# Htaa minibinder: mutant notes across the helix 1 and helix 4 interface

The target is the Htaa protein from *Rhodococcus koreensis*.

Target sequence: MDAGAGLHWAFRESFREYVTAIDDGRIDRRQVDLDAMGRFVFRRSGRSSRSLWVFEGRVDFWAHFGVLNFSLYDVCIEFGPRPCISVGPQTREKERVVLAELEEVAAQVPGTHEFTAMLTADGARVLGGVYSVGDPLERLTVSPVGCSLSRD

Starting binder: SREAIRDAINFANAKMKNKFIEKFGEEGEEIFEGKDIEDFTDEEIEELSEYDDEFAELFKKLKKEMKRLKKELN

This is the structural model for those sequences.
Amino acid sequence: MDAGAGLHWAFRESFREYVTAIDDGRIDRRQVDLDAMGRFVFRRSGRSSRSLWVFEGRVDFWAHFGVLNFSLYDVCIEFGPRPCISVGPQTREKERVVLAELEEVAAQVPGTHEFTAMLTADGARVLGGVYSVGDPLERLTVSPVGCSLSRD
Amino acid sequence: SREAIRDAINFANAKMKNKFIEKFGEEGEEIFEGKDIEDFTDEEIEELSEYDDEFAELFKKLKKEMKRLKKELN
């Protein structure tokens, strides 16, 4: 089956570098692969629709004896006039977090979708206000099932 | 990298300030105004242990970490 299908997203390279540089820093992946460029690969869920893409897997960021605890899980891309990417509620919160507003851009690979991502106010809040609203996150690439090379 | 160390300092301070506000409300925000974790004295941290030993111990660990990180930044 198509091993590369799904959402390919590094989130933010500087954030990943920071977490890995801390003595107790951890980035734990569950059902999330890394692609050749080191980006997280979240598989597309069968519960997706045309207007809402749902992804499986979880990435947990942890540092500073647990003072930093942020997770990418239950990831969703909502389409429409203002596309966005959201994640499940963070620790002690009840609501999903819309992390970033997306803007679709021309894809370099036919059949894929590419988006630029700009941090929202809610995204900035759950990240402690260290990053500013509107700060860029890494580009997202969504690869469809049609990227299969298993049929040659 | 220097950006990664700067981010580490900024995140630790920001997240600890939020924990302070959660625990002490507006008074906690005022206490943290204009201060980094490393600016708290041992006496101030010891006063925290009268309310919550685990919170004070966390603060001590973070203070040691912040001192080390700021030394690396320079």
């Amino acid at each position: 089956m198509d091993a590369g299908a799904g959402l390919h997203w590094a989130f933010r390279e500087s954030f990943r570098e920071y977490v890995t540089a801390i003595d107790d820093g951890r980035i734990d992946r569950r059902q999330v692969d890394l692609d050749a460029m080191g980006r997280f690969v979240f598989r597309r869920s069968g519960r997706s629709s045309r207007s809402l893409w749902v992804f499986e897997g979880r990435v947990d960021f942890w540092a500073h004896f647990g003072v930093l605890n942020f997770s990418l899980y239950d990831v969703c891309i909502e389409f429409g006039p203002r596309p966005c990417i959201s994640v499940g509620p963070q620790t002690r919160e009840k609501e999903r977090v819309v992390l970033a507003e997306l803007e679709e851009v021309a894809a370099q690979v036919p059949g894929t979708h590419e988006f630029t991502a700009m941090l929202t106010a809610d995204g900035a809040r759950v990240l402690g206000g260290v990053y500013s609203v509107g700060d860029p996150l890494e580009r997202l690439t969504v690869s469809p099932v049609g990227c299969s090379l298993s049929r040659d | 990298s220097r950006e990664a160390i700067r981010d580490a300092i900024n995140f630790a301070n920001a997240k600890m300030k939020n924990k302070f506000i959660e625990k002490f409300g507006e008074e906690g925000e005022e206490i943290f105004e204009g201060k980094d974790i490393e600016d708290f004295t041992d006496e101030e941290i010891e006063e925290l242990s009268e309310y919550d030993d685990e919170f004070a111990e966390l603060f001590k660990k973070l203070k040691k970490e912040m001192k080390r990180l700021k030394k690396e930044l320079n």

Nobody measured binding here: the structures and the effects of every edit are alike the output of a structure prediction model.

## Helix 1 against Y18 and V67

Think of A8G with N18Q as a downgrade to predicted binding, and a large one. Only a mutant predicted to beat the parent sequence replaced it, so the starting design stayed. In the binder's helix 1, A8 had touched the target's Y18 and I22, while its backbone hydrogen-bonded to H64. G8 kept only a backbone hydrogen bond, now to Y18. Position 18 moved from the edge of G128 to the edge of R125. Glycine offers no side chain for apolar contact and loosens a helix, which may explain part of the loss.

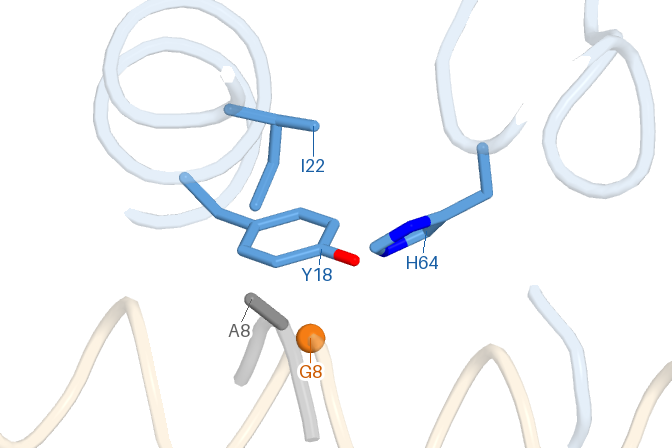
A8G in the binder, with the old side chain gray, the new one orange and the target's Y18, I22 and H64 blue. Dashes in these pictures mark polar contacts in a single prediction; a bond that most other predictions lack is treated as absent in the text.

K15I and M16L in the binder, when compared with the parent sequence, produced much looser predicted binding. K15 had lain against the target's V67 and hydrogen-bonded to the backbone of V126; M16 was only near V67. The model gave no trustworthy placement for the mutant, so there were no new contacts to read. Isoleucine cannot make lysine's hydrogen bond, a plausible but unproven cause. The parent sequence was kept.

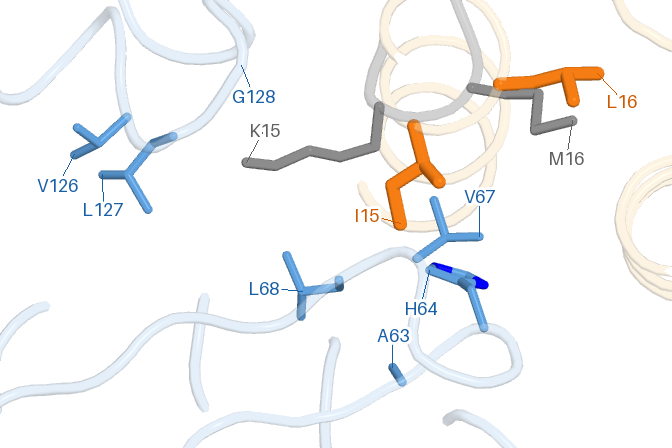
K15I and M16L laid onto the earlier design's pose, near the target's V67, L68, V126 and L127.

Swap in D7L and A56G and the binder ended up a stronger one, by prediction. Both edits were carried forward. D7 had touched the target's Y18; L7 reached S14, Y18 and Y131. A greasy side chain probably suits these tyrosine rings better than a charged one. A56G, in helix 4, faced no target residue before or after. Elsewhere M16 came against V67, and E22 formed a salt bridge with the target's R92. The two edits were not tested apart.

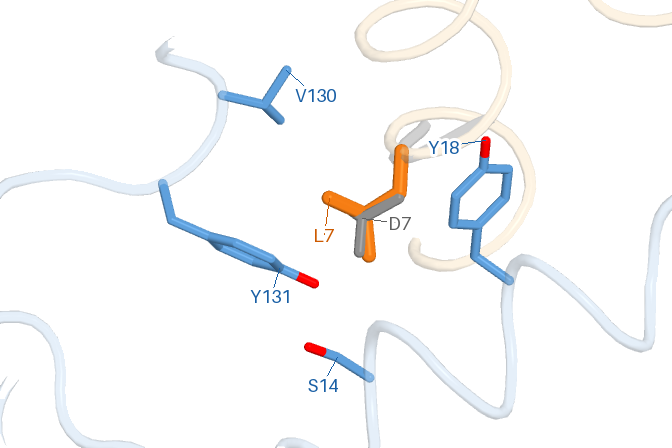
D7L in the binder beside the target's S14, Y18, V130 and Y131.

## The V67–L68 patch and its flanks

Think of A14T, K15W, E22Q and E65T as a large downgrade to predicted binding. In the parent sequence, A14 sat on the target's G128, K15 covered V67 and L68 and bonded to the V126 backbone, E22 paired with R92, and E65 hydrogen-bonded to H64 despite the like charge of nearby D24. The mutant's docking was too uncertain to show what replaced these contacts. E22Q did remove the charge needed for the R92 salt bridge, but the blame cannot be divided. None of the four was kept.

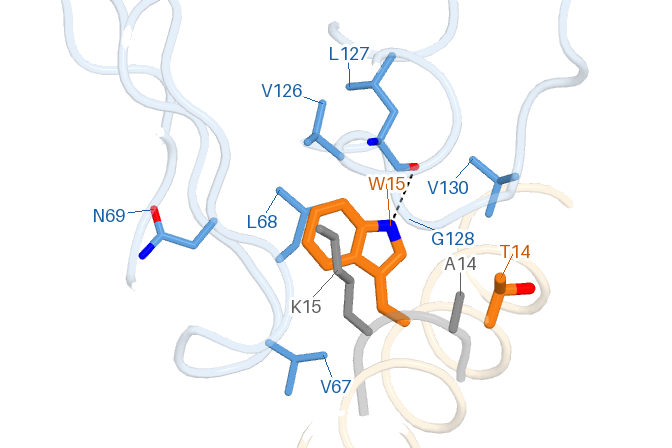
K15W and A14T in the binder near the target's V67, L68, V126 and G128.

N10K, K15L, N18Q and E65Q in the binder, when compared with the parent sequence, produced tighter predicted binding. All four were carried forward. K10 stayed against the target's V130, as N10 had. L15 gave up the hydrogen bond to the V126 backbone but still covered V67 and L68. Q18 hydrogen-bonded to the backbone of R125, which N18 had not. Q65 hydrogen-bonded to D23, D24 and H64 and also touched F65; losing E65's negative charge beside D24 likely helped. A few contacts by A4, A8 and F11 were lost, and the gain belongs to the set, not to any one edit.

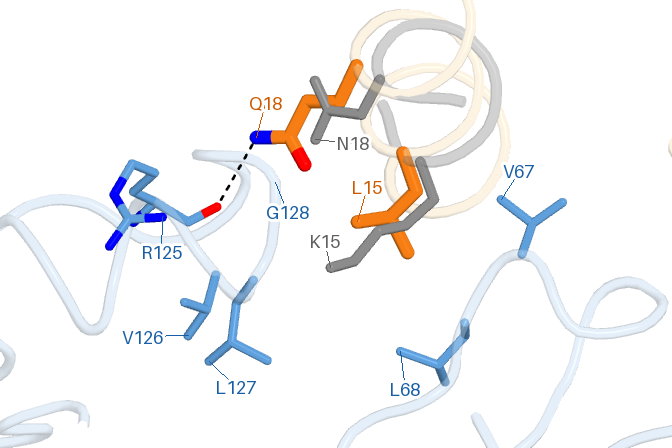
K15L and N18Q in the binder, facing the target's V67, L68, R125, V126 and G128.

Swap in A4L, L15V, L62K and L69V and the binder ended up a much weaker one, by prediction. Before the edits, A4 skimmed the target's E17, Y18 and A21, L15 covered V67 and L68, L62 met H64 and F65, and L69 met I22. Afterwards the model could not settle on a binding pose. L62K put a charge where an apolar side chain had faced F65, which may have hurt, though three other edits came with it. The parent sequence stayed.

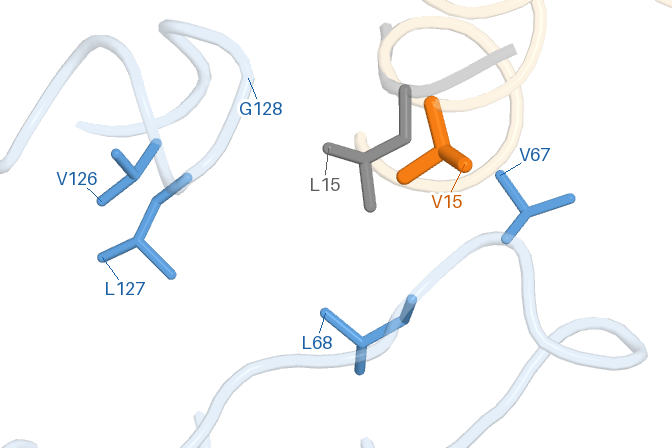
L15V laid onto the earlier design's pose, beside the target's V67, L68, V126 and G128.

Think of A8I, L15E, L58K and L69Q as a large downgrade to predicted binding. A8 had touched the target's Y18, L15 had covered V67 and L68, L58 had also met V67, and L69 had met I22. No reliable pose came back for the mutant. Three leucines became charged or polar at apolar contacts, a likely cost, but the edits were never separated. The set was dropped.

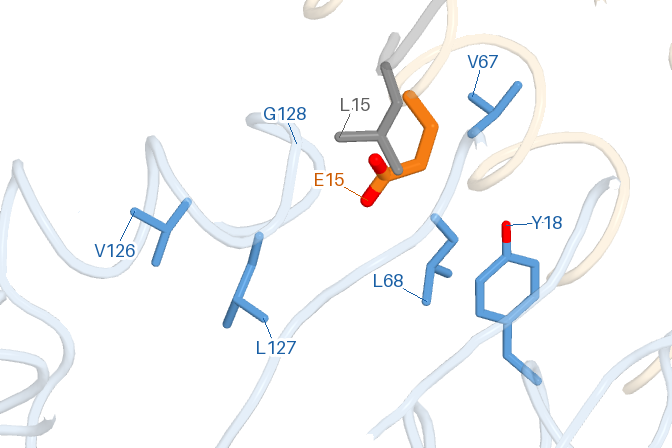
L15E in the binder near the target's V67, L68, V126 and G128.

L7Y, K10L, Q18E and K61F in the binder, when compared with the parent sequence, produced much looser predicted binding. L7 had rested on the target's S14 and Y18, K10 on V130 and K61 on F65, while Q18 held the R125 backbone. The prediction left the mutant without a dependable pose, so the contacts do not show which edit did the damage. The parent sequence was unchanged.

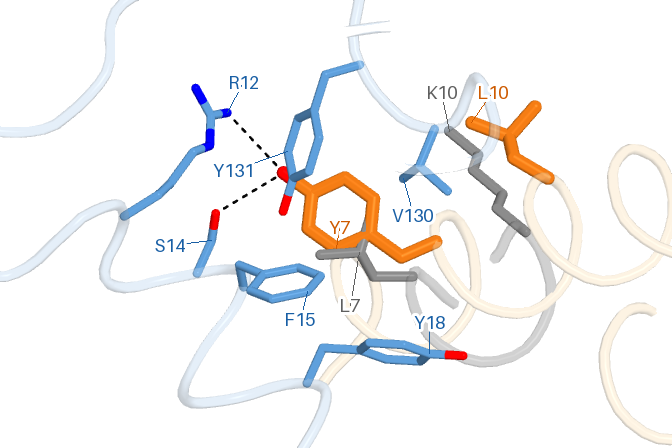
L7Y and K10L in the binder, near the target's S14, Y18, V130 and Y131.

Swap in L15I, K19W, L62P and Q65G and the binder ended up far weaker, by prediction. L15 had covered the target's V67 and L68, K19 had also met V67, L62 had met H64 and F65, and Q65 had bonded to D23, D24 and H64. The mutant's position on the target could not be trusted. Proline disrupts helices, so L62P in the middle of helix 4 is one plausible culprit among four. Nothing was carried forward.

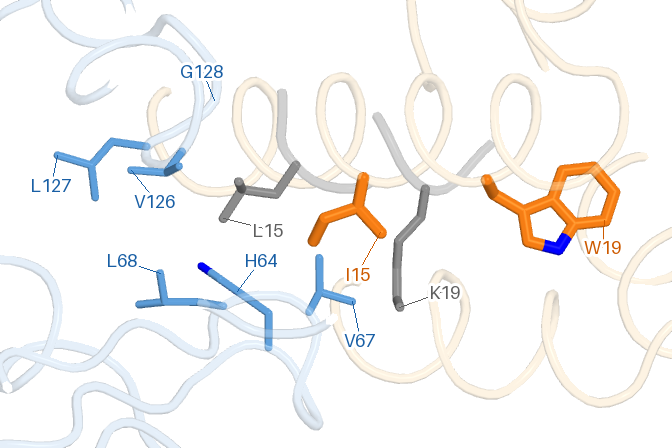
L15I and K19W laid onto the earlier design's pose, near the target's H64, V67, L68 and V126.

## F11, H64 and the acidic D23–D24 corner

Think of F11G, E30K, R68K and N74Q as a downgrade to predicted binding. F11 had filled a site made by the target's F15, Y18, L127, V130 and Y131; G11 only grazed Y18, G128 and V130. K68 kept the salt bridge with D23, and positions 30 and 74 faced no target residue. Q18 also lost its bond to the R125 backbone, and E22 its contact with R92. Loss of the aromatic ring is the likeliest cause, though F11G was not tested alone. The parent sequence was kept.

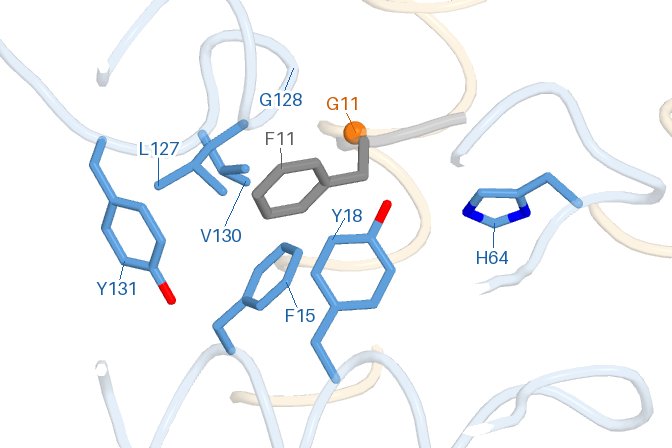
F11G in the binder, surrounded by the target's F15, Y18, L127, V130 and Y131.

A12I, L48I, F59L and N74Q in the binder, when compared with the parent sequence, produced equivalent predicted binding. I12 met the target's H64 just as A12 had, and the other three positions lay away from the target. A4 and A8 gained contacts with Y18 and I22, while L69 lost I22. The similar contacts fit the similar result. The edits were not adopted.

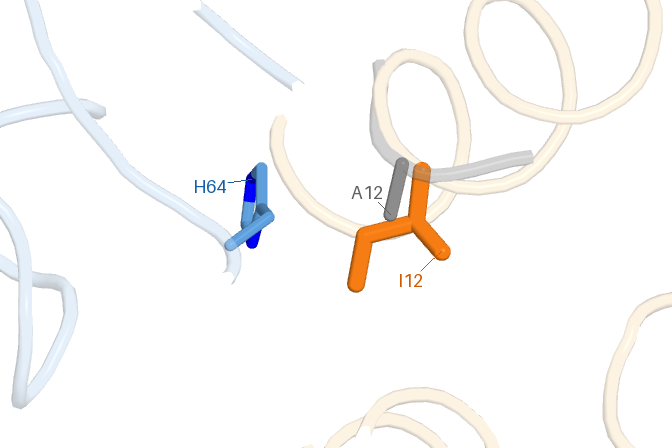
A12I in the binder beside the target's H64.

Swap in A4K, K19Y, K61G and M66A and the binder ended up a much weaker one, by prediction. A4 had skimmed the target's E17, Y18 and A21, K19 had touched V67, K61 had covered F65, and M66 had sat near H64. The model offered no firm pose for the mutant. K61G removed the side chain over F65 and probably loosened helix 4, but its share of the loss is unknown. The parent sequence remained.

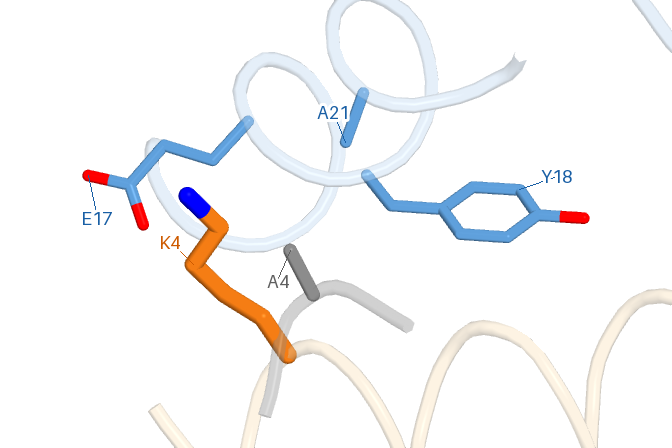
A4K in the binder near the target's E17, Y18 and A21.

Think of K61R with Q65R as a downgrade to predicted binding. R61 still covered the target's F65. R65 formed a salt bridge with D24 and kept H64 and F65, but lost Q65's hydrogen bond to D23. L69 also came away from I22, while A8 gained it. Opposite charges should attract here, so the contacts do not clearly explain the result. Neither edit was kept.

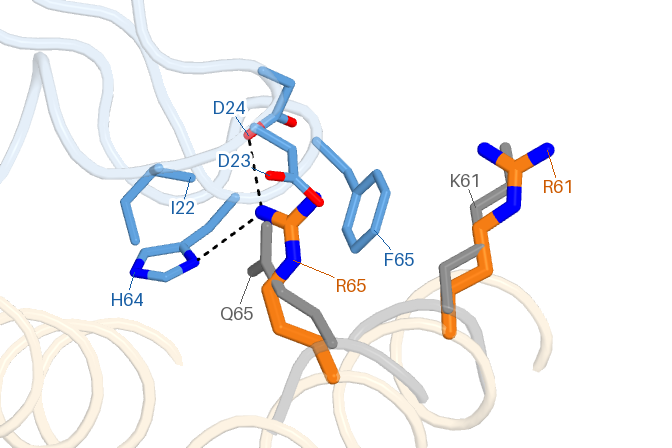
Q65R and K61R in the binder, near the target's D23, D24, H64 and F65.

## The R125, V130 and R92 edge

Q18Y and R68H in the binder, when compared with the parent sequence, produced equivalent predicted binding. Y18 in the binder lay against the target's R125 and G128 in place of Q18's hydrogen bond to the R125 backbone. H68 only brushed D23, where R68 had held a salt bridge. New contact at position 18 may have offset that loss. The edits were not carried forward.

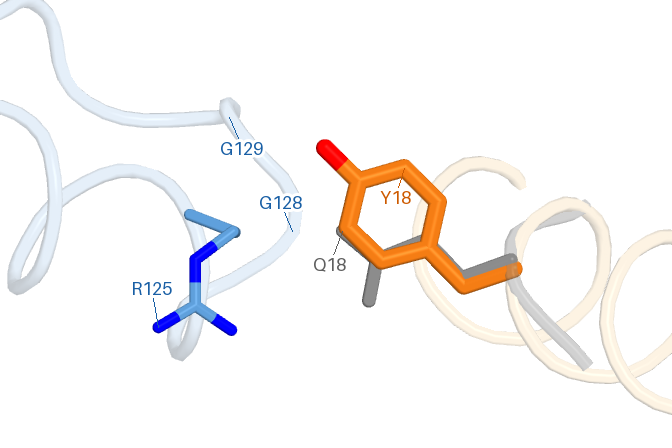
Q18Y in the binder beside the target's R125, G128 and G129.

Swap in K10L and G28S and the binder ended up binding just like the parent sequence, by prediction. L10 touched the target's V130 as K10 had, so this site seems to accept either an apolar side chain or lysine's long carbon chain. Position 28, in helix 2, met no target residue. M16 gained contact with V67 without visible benefit. The parent sequence stayed.

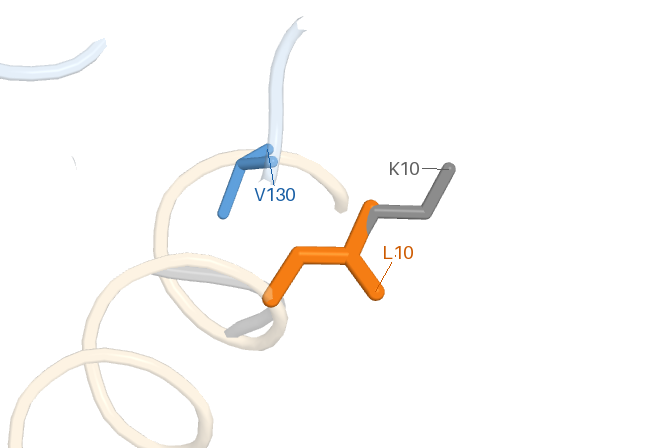
K10L in the binder against the target's V130.

Think of F11Y, L15M, M16V and M66Q as a large downgrade to predicted binding. Y11 kept all of F11's contacts and added a hydrogen bond to the target's L127 backbone, and M15 still covered V67 and L68. V16 and Q66 lost what little contact their predecessors had. A12 left H64, A14 left G128, and Q18 lost the R125 backbone. These losses look too small to explain so large a drop. The set was rejected.

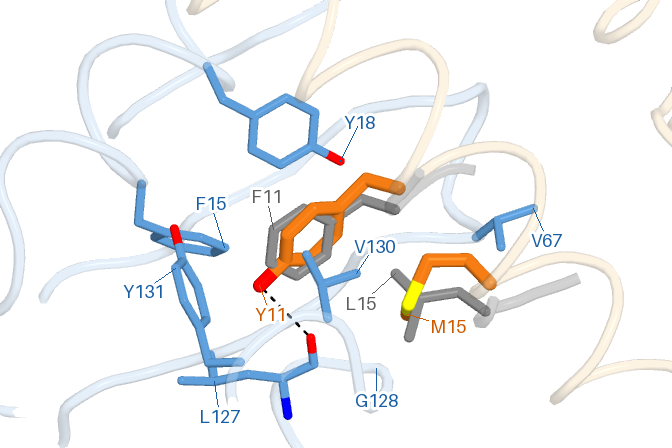
F11Y and L15M in the binder, near the target's F15, Y18, V67, L127 and Y131.

E22R and K61L in the binder, when compared with the parent sequence, produced equivalent predicted binding. R22 lost the salt bridge that E22 had made with the target's R92, as expected for two like charges, and stayed only at its edge. L61 covered F65 as K61 had. Q18 and M16 gained contacts with G128 and V67, which may have compensated. Neither edit was adopted.

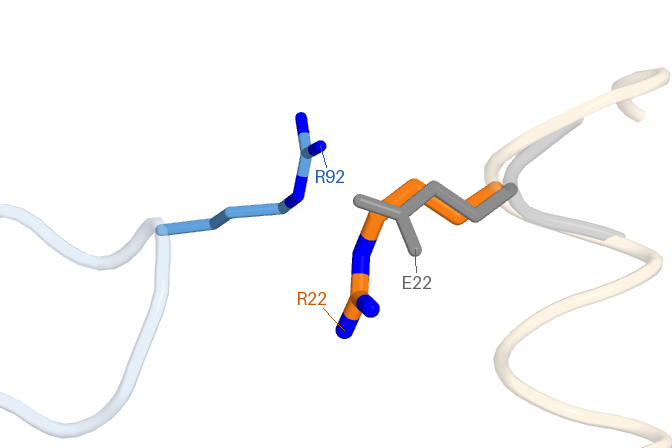
E22R in the binder beside the target's R92.

The best design was therefore the parent sequence carrying D7L, A56G, N10K, K15L, N18Q and E65Q, predicted to bind far more strongly than the starting binder.

Final binder: SREAIRLAIKFANALMKQKFIEKFGEEGEEIFEGKDIEDFTDEEIEELSEYDDEFGELFKKLKKQMKRLKKELN

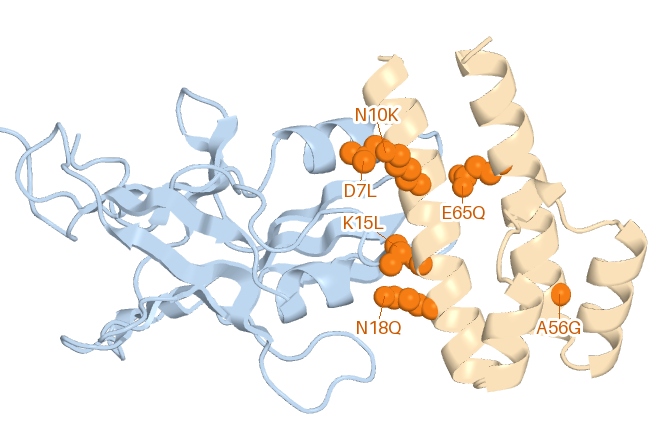
The whole final complex, with the target pale blue, the binder pale orange and the side chains that differ from the start as orange spheres.

## What this target wants from a binder

The predictions favor an apolar face on helix 1: leucine at 7 for the target's Y18, phenylalanine at 11 for the pocket around F15 and Y131, and leucine at 15 for V67 and L68. Every other residue tried at 15 after leucine arrived came in a weaker set, though never alone. Small alanine at 8 is the safer choice, while 12 tolerated isoleucine.

On helix 4, the predictions favor leucines at 58, 62 and 69, and glutamine at 65 beside D23 and D24. Arginine at 65 fared worse alongside K61R, despite its salt bridge. Position 61 accepted lysine or leucine over F65.

The edge is more forgiving. Position 10 took lysine or leucine against V130, and the salt bridges from E22 to R92 and from R68 to D23 were each lost in a pair of edits without predicted cost. What to avoid is glycine at 8 or 11, proline within helix 4, and charge or polarity in place of the leucines, with the caution that most of these edits were tried only in company.